An 85-residue minibinder against bacterial DNA-deoxyinosine glycosylase

The starting design is a helical minibinder that rests its first two helices against a mostly helical patch near the C-terminal end of the target sequence, a bacterial DNA-deoxyinosine glycosylase. All structures and effects on binding here are inferred by computation, not observed in experiments.

Starting design: SLAAQEKALDKKLRKVVRDFVKRNPDFSRAEQQQVAGEMFEAAEALKAKMRSGELAGKSLGELIAILVKALAPVGEAFLKRRRAQ

Target sequence: MKREFQTHPFGPIYDKDSKILILGSFPSVKSREESFFYAHKQNRFWKVIQSITNSGGILDTDEEKARMLLESKIALWDTIASCDIIGSSDASITNVKPNDLREIINHSKVKQIYCNGTTSYNLYQKYVKKDLGISAIKLPSTSPANAAWSLEQLILAWDLEITQHL

This is the structural model for those sequences.
Amino acid sequence: MKREFQTHPFGPIYDKDSKILILGSFPSVKSREESFFYAHKQNRFWKVIQSITNSGGILDTDEEKARMLLESKIALWDTIASCDIIGSSDASITNVKPNDLREIINHSKVKQIYCNGTTSYNLYQKYVKKDLGISAIKLPSTSPANAAWSLEQLILAWDLEITQHL
Amino acid sequence: SLAAQEKALDKKLRKVVRDFVKRNPDFSRAEQQQVAGEMFEAAEALKAKMRSGELAGKSLGELIAILVKALAPVGEAFLKRRRAQ
């Protein structure tokens, strides 16, 4: 596979009432193809969010997923606006231009930022934290690559950190 | 069903962890996650007994009571270790 320049192909999810912001790093190949967050079937993100927000119902469409986030006061974005990347390899990421998160912060009630996994956290620390002035909390990754964490372990860890700020 | 019972125990576990952490406001985030992990492991041991059939015939209410009894000493042991530091 070949390293290619990629730009983030879709926008953040947030509104004026969002209380927290969850950040990934950069969308996977599948998420770029589908133009929506965490589109890989094995990624546990949507199951985790649905569990900790006690959201019932069906999450079949992007619109239903976005509505769940907004009703729960959760903003969602990624740290990277553009980069050079090989496939979905977080380790291959170079030439990073970060997203400017000030639009979200200035037009919402976000007071706490969480990073979904170590790559997102390290990118936030390197490119964003100093300019934004907000400390982030690292969460265990929902990626299927994080095989040491079961779905229930993820839900427990995320619940403990997130629900106190909702 | 067994799956429904385990799901109910998972919800109860989350509440027990949240309540324990709330009663101990001086815990760091690392301490909160550590005791949550220890309580998770105790809950998994109970689920293993459920899957083996050892607790066949118990109602959901009885299983929840067994869970709460199993989690209490985990919290107390954590506090004891913390005081010894």
């Amino acid at each position: 596979m070949k390293r290619e320049f990629q730009t983030h192909p879709f926008g953040p999810i947030y509104d004026k009432d969002s209380k927290i912001l969850i950040l990934g790093s950069f969308p996977s190949v599948k998420s770029r193809e589908e133009s929506f967050f965490y589109a890989h079937k094995q990624n546990r993100f949507w199951k985790v969010i649905q569990s900790i927000t006690n959201s019932g119902g069906i999450l079949d469409t992007d619109e239903e997923k976005a509505r769940m986030l907004l009703e729960s006061k959760i903003a969602l974005w990624d740290t990277i606006a553009s980069c050079d990347i090989i496939g979905s390899s977080d380790a291959s990421i170079t030439n990073v231009k970060p997203n400017d998160l000030r639009e979200i912060i200035n037009h919402s009630k976000v007071k706490q930022i969480y990073c979904n996994g170590t790559t997102s956290y390290n990118l936030y620390q390197k490119y964003v934290k100093k300019d934004l002035g907000i400390s982030a909390i690292k969460l265990p990754s929902t990626s299927p690559a994080n095989a040491a964490w079961s779905l229930e372990q993820l839900i427990l860890a995320w619940d403990l950190e997130i629900t106190q700020h909702l | 069903s067994l799956a429904a019972q385990e799901k109910a125990l998972d919800k109860k576990l989350r509440k027990v962890v949240r309540d324990f952490v709330k009663r101990n406001p001086d815990f760091s985030r690392a301490e909160q996650q550590q005791v949550a992990g220890e309580m998770f492991e105790a809950a998994e041991a109970l689920k293993a007994k459920m899957r083996s059939g050892e607790l066949a015939g118990k109602s959901l209410g009885e299983l929840i009571a067994i869970l709460v009894k199993a989690l209490a000493p985990v919290g107390e042991a954590f506090l004891k270790r913390r005081r010894a530091q």

On binder helix 1, V17 lies against the target's L156 and L160, and V21 also meets L160. The binder's R14 runs along target I155 and D159, its R18 forms a salt bridge with D159, and its D10 sits against the similarly charged target E152. On binder helix 2, A36 and F40 cover target L156, with F40 also reaching E152 and Q153. Binder Q33 hydrogen bonds to target E161 and the backbone of A157, while binder R29 leans on target I137.

The first candidate changes the binder by D10→E, Q32→F and Q33→M, and predicted affinity is much lower. Binder Q32 only grazed target L160 and Q164, whereas Q33 made hydrogen bonds that methionine cannot reproduce. The variant has no reliable placement on the target, and the loss cannot be pinned on any one change. The starting design stays.

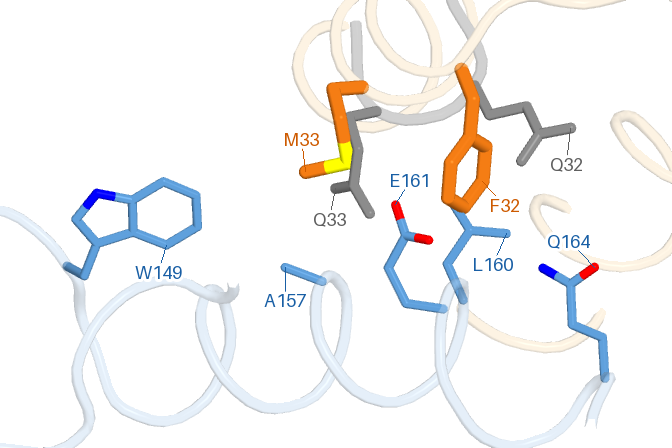
Q33→M and Q32→F laid onto the earlier pose near target A157, L160, E161 and Q164, with old side chains gray, new ones orange and target residues blue. In every panel, a dashed line is a polar contact in that particular model; the text goes by what most predictions agree on, which may be fewer bonds.

With K7→A, F27→L and A43→F, predicted affinity is higher. None of these binder positions, in helix 1, a loop and helix 2 respectively, touches the target steadily before or after. Elsewhere, binder R14 gains a salt bridge with target D159, and binder D10 no longer holds its charge close to target E152. The effect may be indirect, through how the helices settle, and no single change can take the credit. All three are carried forward.

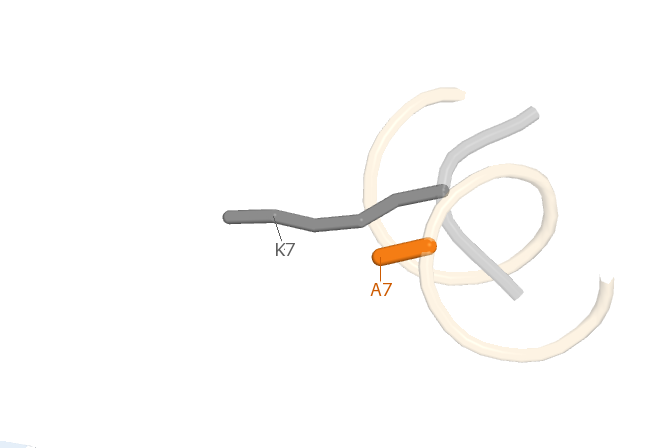
K7→A, with no target residue near enough to be drawn.

R18→W, on helix 1, gives much lower predicted affinity than the best design so far. Arginine paired with target D159, and with tryptophan the complex cannot be modelled with confidence. A bulky neutral ring probably cannot stand in for a positive charge beside this carboxylate, and R18 stays.

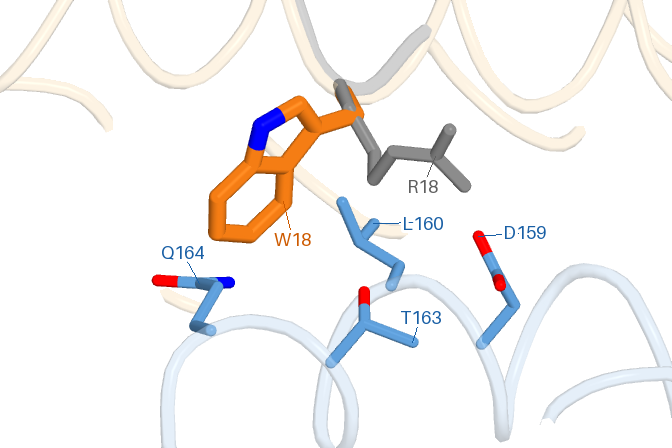
R18→W overlaid on the earlier pose, beside target D159, L160, T163 and Q164.

The next candidate carries R14→F, and predicted affinity is far lower. Phenylalanine keeps arginine's packing against target I155 and L156 but gives up the salt bridge to D159 and a hydrogen bond to the backbone of target S51. Binder D10 again approaches the charge of target E152. A new salt bridge from binder R29 to target E161 does not compensate, which suggests that the polar tip of R14 matters. The change is dropped.

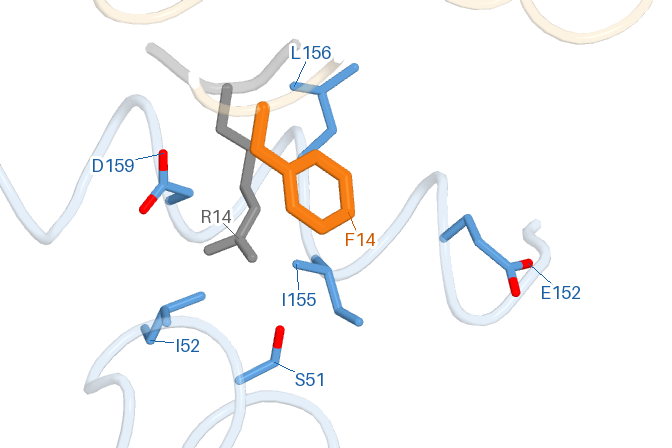
R14→F among target S51, I155, L156 and D159.

Shortening a helix 1 side chain with L13→V makes predicted affinity much lower. Leucine only brushed target L156, yet the valine variant has no dependable pose, so the contacts do not explain the result. Valine is less suited to helices and may disturb the binder's own packing. L13 is retained.

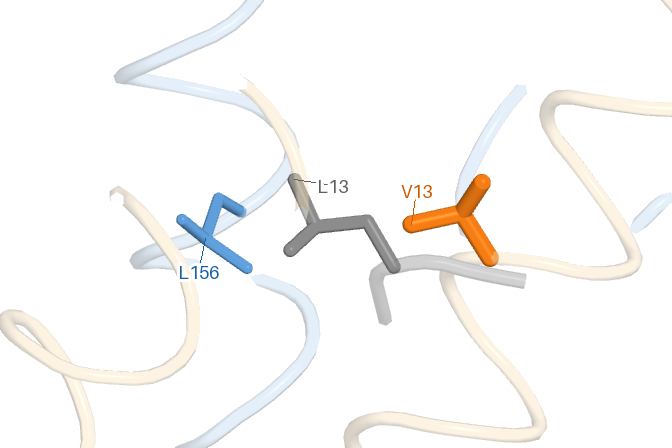
L13→V next to target L156.

For V17→I, F40→H and K47→H together, predicted affinity is far lower. Binder V17 and F40 both covered target L156, while K47 was only in light contact with target E152. The variant's placement is uncertain. A more polar ring at 40 or extra bulk at 17 could spoil the fit around the target leucines, but these effects are not separated. The set is discarded.

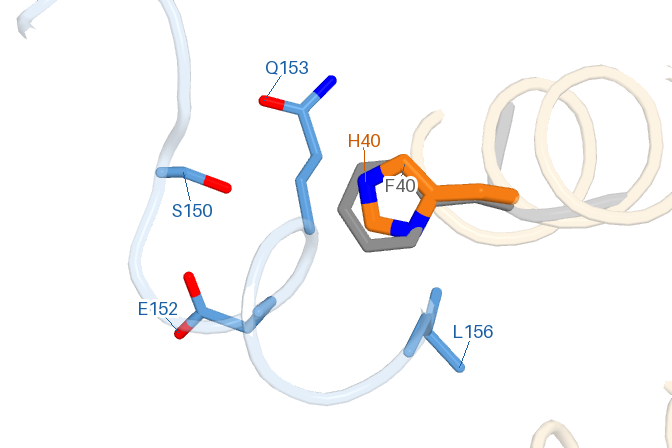
F40→H with target S150, E152, Q153 and L156.

Another candidate combines L13→F, R14→H and V17→G on helix 1, and its predicted affinity is much lower. No trustworthy pose emerges. Histidine lacks the reach and reliable charge that arginine brought to target S51 and D159, and glycine removes the side chain that met L156 and L160 while tending to loosen a helix. Any of the three changes may contribute, and none is kept.

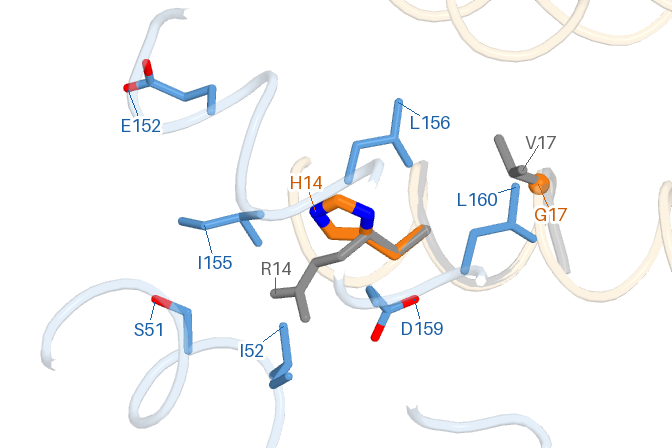
R14→H and V17→G placed on the earlier pose, near target S51, L156, D159 and L160.

Predicted affinity with R18→F is far lower. Phenylalanine cannot form the salt bridge to target D159, and the binder is no longer placed with confidence. Two different aromatic residues now behave alike here, consistent with a need for arginine's charge, though ring bulk could also be at fault. Arginine remains.

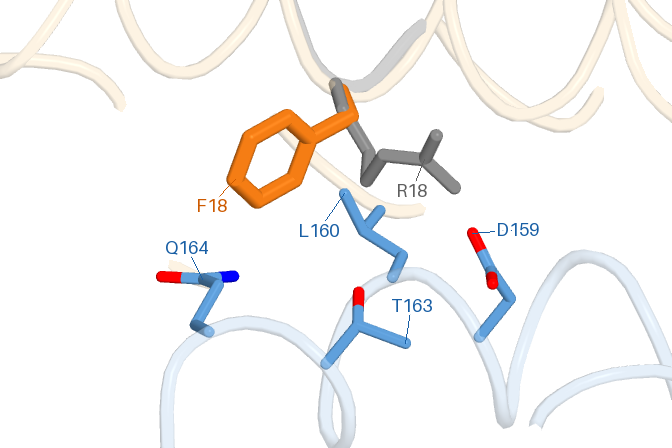
R18→F superimposed on the earlier pose, with target D159, L160, T163 and Q164.

On helix 2, Q33→F leaves predicted affinity much lower. The ring lies against target A157, L160 and E161, and binder R29 gains a salt bridge with E161, but glutamine's hydrogen bonds to E161 and the A157 backbone are gone. A rigid aromatic group may fit poorly against this partly polar spot. The change is not adopted.

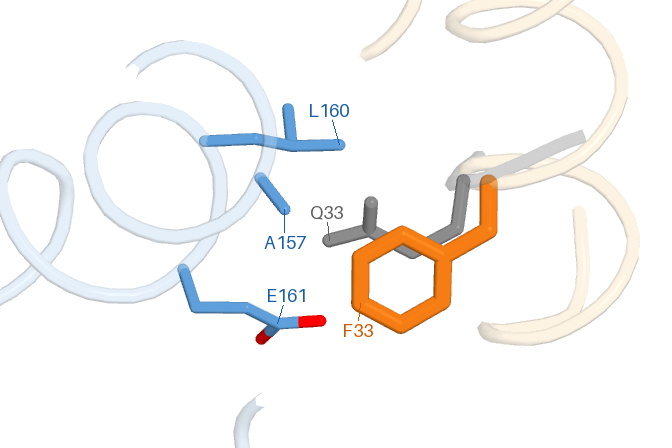
Q33→F beside target A157, L160 and E161.

L13→R, R14→Y and K47→N come as a group, and predicted affinity is far lower. Binder L13 and K47 made only glancing contact with target L156 and E152 respectively, while R14 was tied to target S51 and D159. Losing those ties is a plausible cause, as is putting a charge near L156, but there is no reliable pose to judge from. All three are set aside.

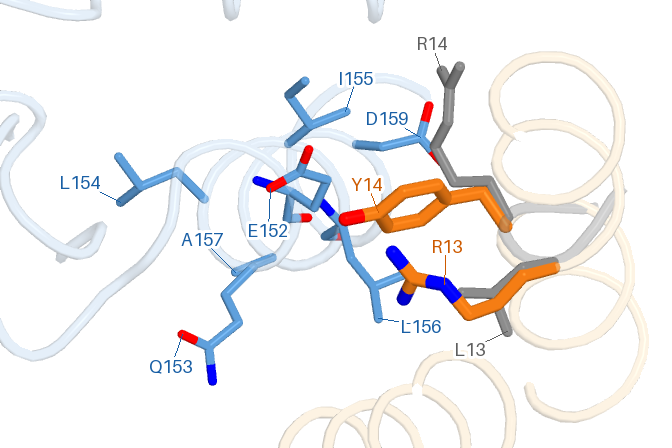
R14→Y and L13→R laid onto the earlier pose, near target E152, I155, L156 and D159.

The candidate with D10→E, F40→D and K47→L has much lower predicted affinity. Binder D10 and K47 were marginal contacts, whereas F40 spread over target E152, Q153 and L156. Aspartate at 40 would remove that cover and bring a negative charge toward E152. This is only a likely reading, since the changes come together and the new pose is unresolved. None is carried forward.

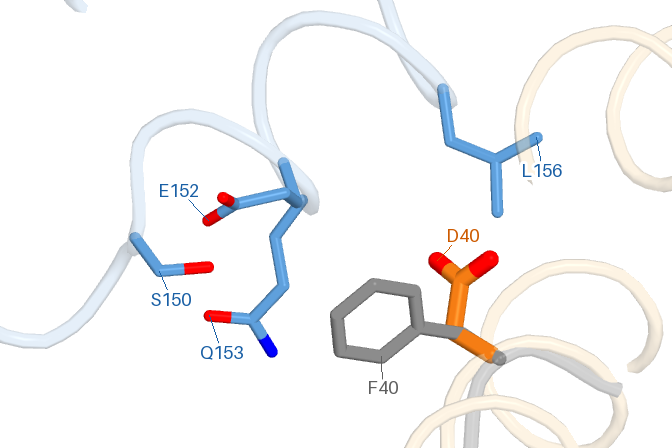
F40→D overlaid on the earlier pose, with target S150, E152, Q153 and L156.

With D10→L alone, predicted affinity is much higher. In the best design so far, this helix 1 aspartate just grazed target I155, while leucine packs against both I155 and E152. It probably helps by replacing an acid near an acidic target residue with a nonpolar side chain that also favors helices. Binder L13 now settles on target L156, and binder R14 adds a hydrogen bond to target S51. The gain comes even though binder E6 nears the like charge of target E152, binder V17 leaves target L160, and binder Q33 loses its hold on target A157. This becomes the best design so far.

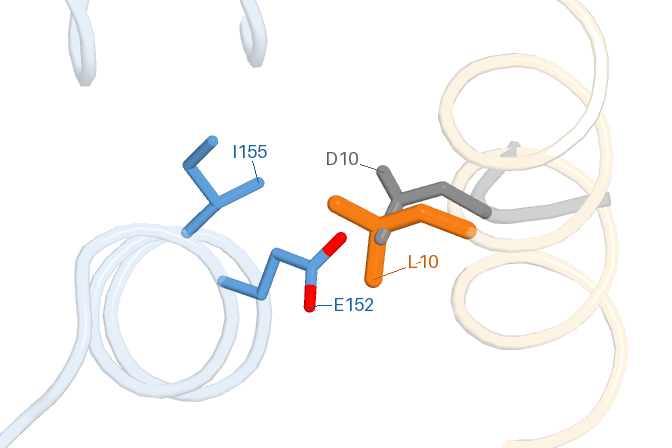
D10→L beside target E152 and I155.

Combining R18→Q, Q33→M and F40→R makes predicted affinity far lower. The changes remove the charge that paired with target D159, the amide that bonded to E161 and the ring that covered L156, and the variant cannot be placed reliably. The result agrees with earlier losses involving binder positions 18 and 40 but isolates neither. The combination is dropped.

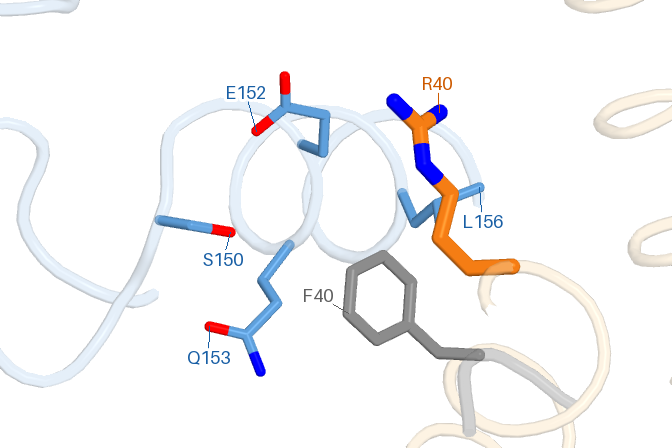
F40→R near target S150, E152, Q153 and L156.

When R14→Y is made by itself, predicted affinity is much lower. Tyrosine lies on target I155 and L156 and hydrogen bonds to the E152 backbone, but arginine's bonds to target S51 and salt bridge with D159 disappear. Binder L10 and L13 lose their packing on target I155 and L156 respectively, although binder Q33 and A36 regain contacts. As with phenylalanine, a ring seems unable to replace the long, charged side chain, so R14 stays.

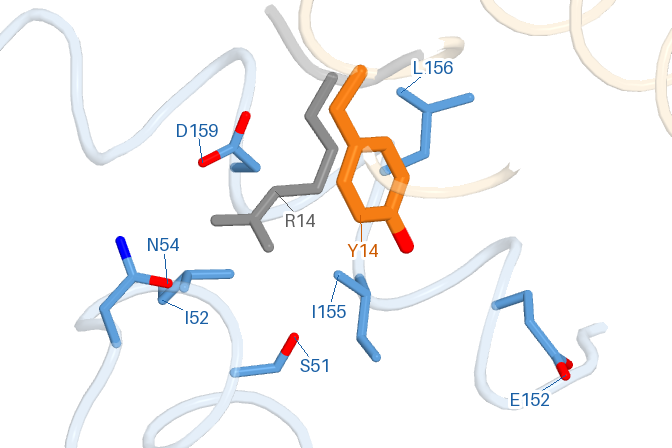
R14→Y among target S51, E152, I155, L156 and D159.

Q33→M on its own leaves predicted affinity about the same. Methionine trades the hydrogen bond to target E161 for packing against A157, L160 and E161, and binder V17 returns to target L160. Hydrogen bonding at 33 thus appears dispensable in this design, and phenylalanine's earlier loss may owe more to its shape. It also suggests that R18→Q, F40→R or both drove the loss when they accompanied this change. The best design so far keeps Q33.

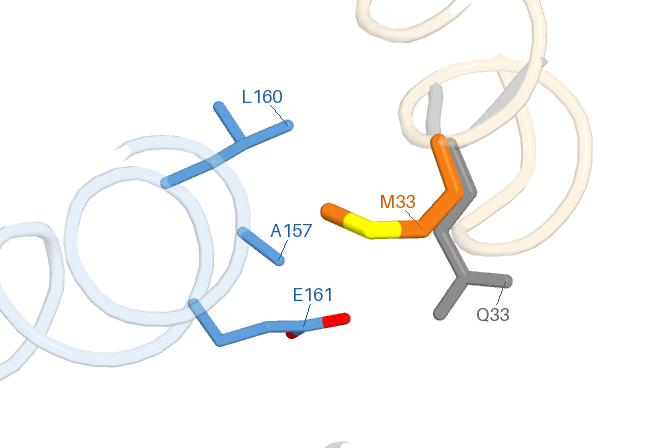
Q33→M with target A157, L160 and E161.

A candidate bearing L10→F, R29→K and F43→L shows far lower predicted affinity. Binder F10 reaches target L156 as well as E152 and I155, but binder L13 and V17 lose their packing on L156, perhaps crowded out. Lysine at 29 keeps the salt bridge that arginine now makes with target E161 but not the contact with I137. Binder F43 has come to rest on target E152, where leucine makes no lasting contact. Binder V17 and Q33 recover contacts with target L160 and A157 respectively. The cost cannot be divided among the changes, and none is kept.

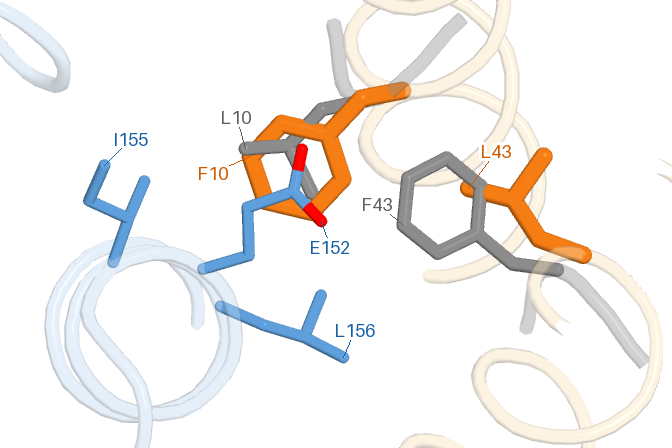
L10→F and F43→L near target E152, I155 and L156.

With I64→K, on binder helix 3, predicted affinity is higher. Neither residue touches the target steadily, so the contacts offer no explanation. Lysine might suit the binder's surface better or complement the acidic site from a distance. The change is kept.

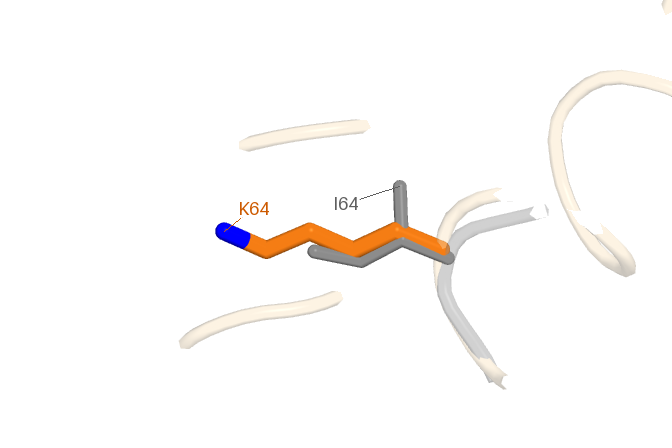
I64→K, with no target residue within drawing range.

The best design overall carries K7→A, D10→L, F27→L, A43→F and I64→K. Its predicted affinity is much higher than that of the starting design, and its interface is modelled with confidence.

Final design: SLAAQEAALLKKLRKVVRDFVKRNPDLSRAEQQQVAGEMFEAFEALKAKMRSGELAGKSLGELKAILVKALAPVGEAFLKRRRAQ

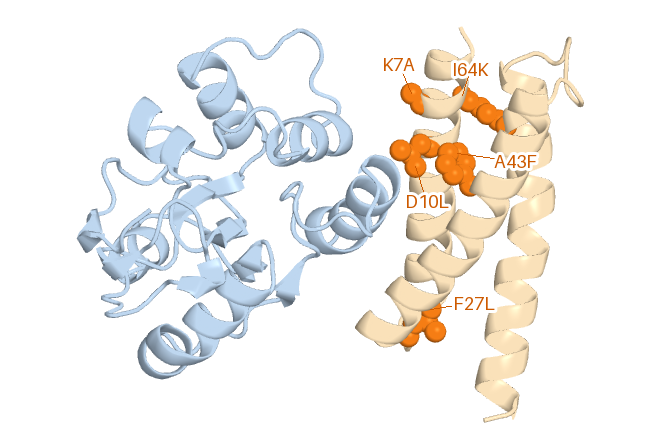
The whole final complex, with the target pale blue, the binder pale orange and the side chains that differ from the start as orange spheres.

For this target, the predictions favor a binder that covers the hydrophobic I155, L156 and L160 and meets the surrounding acids with positive charge. Binder L10, L13, V17, V21, A36 and F40 supply the cover, with leucine at 10 the clearest single gain and leucine preferred to valine at 13. Support for V17 and F40 comes from contacts and combined changes, and for V21 and A36 from contacts alone. Arginine is favored at binder positions 14 and 18, where both pair with target D159 and R14 also bonds to target S51. At the edges of the final model, binder R29 pairs with target E161 and binder K47 with target E152. Binder position 33 accepts a flexible glutamine or methionine.

The predictions argue against aromatic rings at binder positions 14, 18 and 33, even where the ring finds packing, and against aspartate at 10 beside target E152. Nearby acids are not all ruled out, since binder E6 and E44 remain close to E152. Positions without steady target contact also deserve attention, as changes there can raise predicted affinity.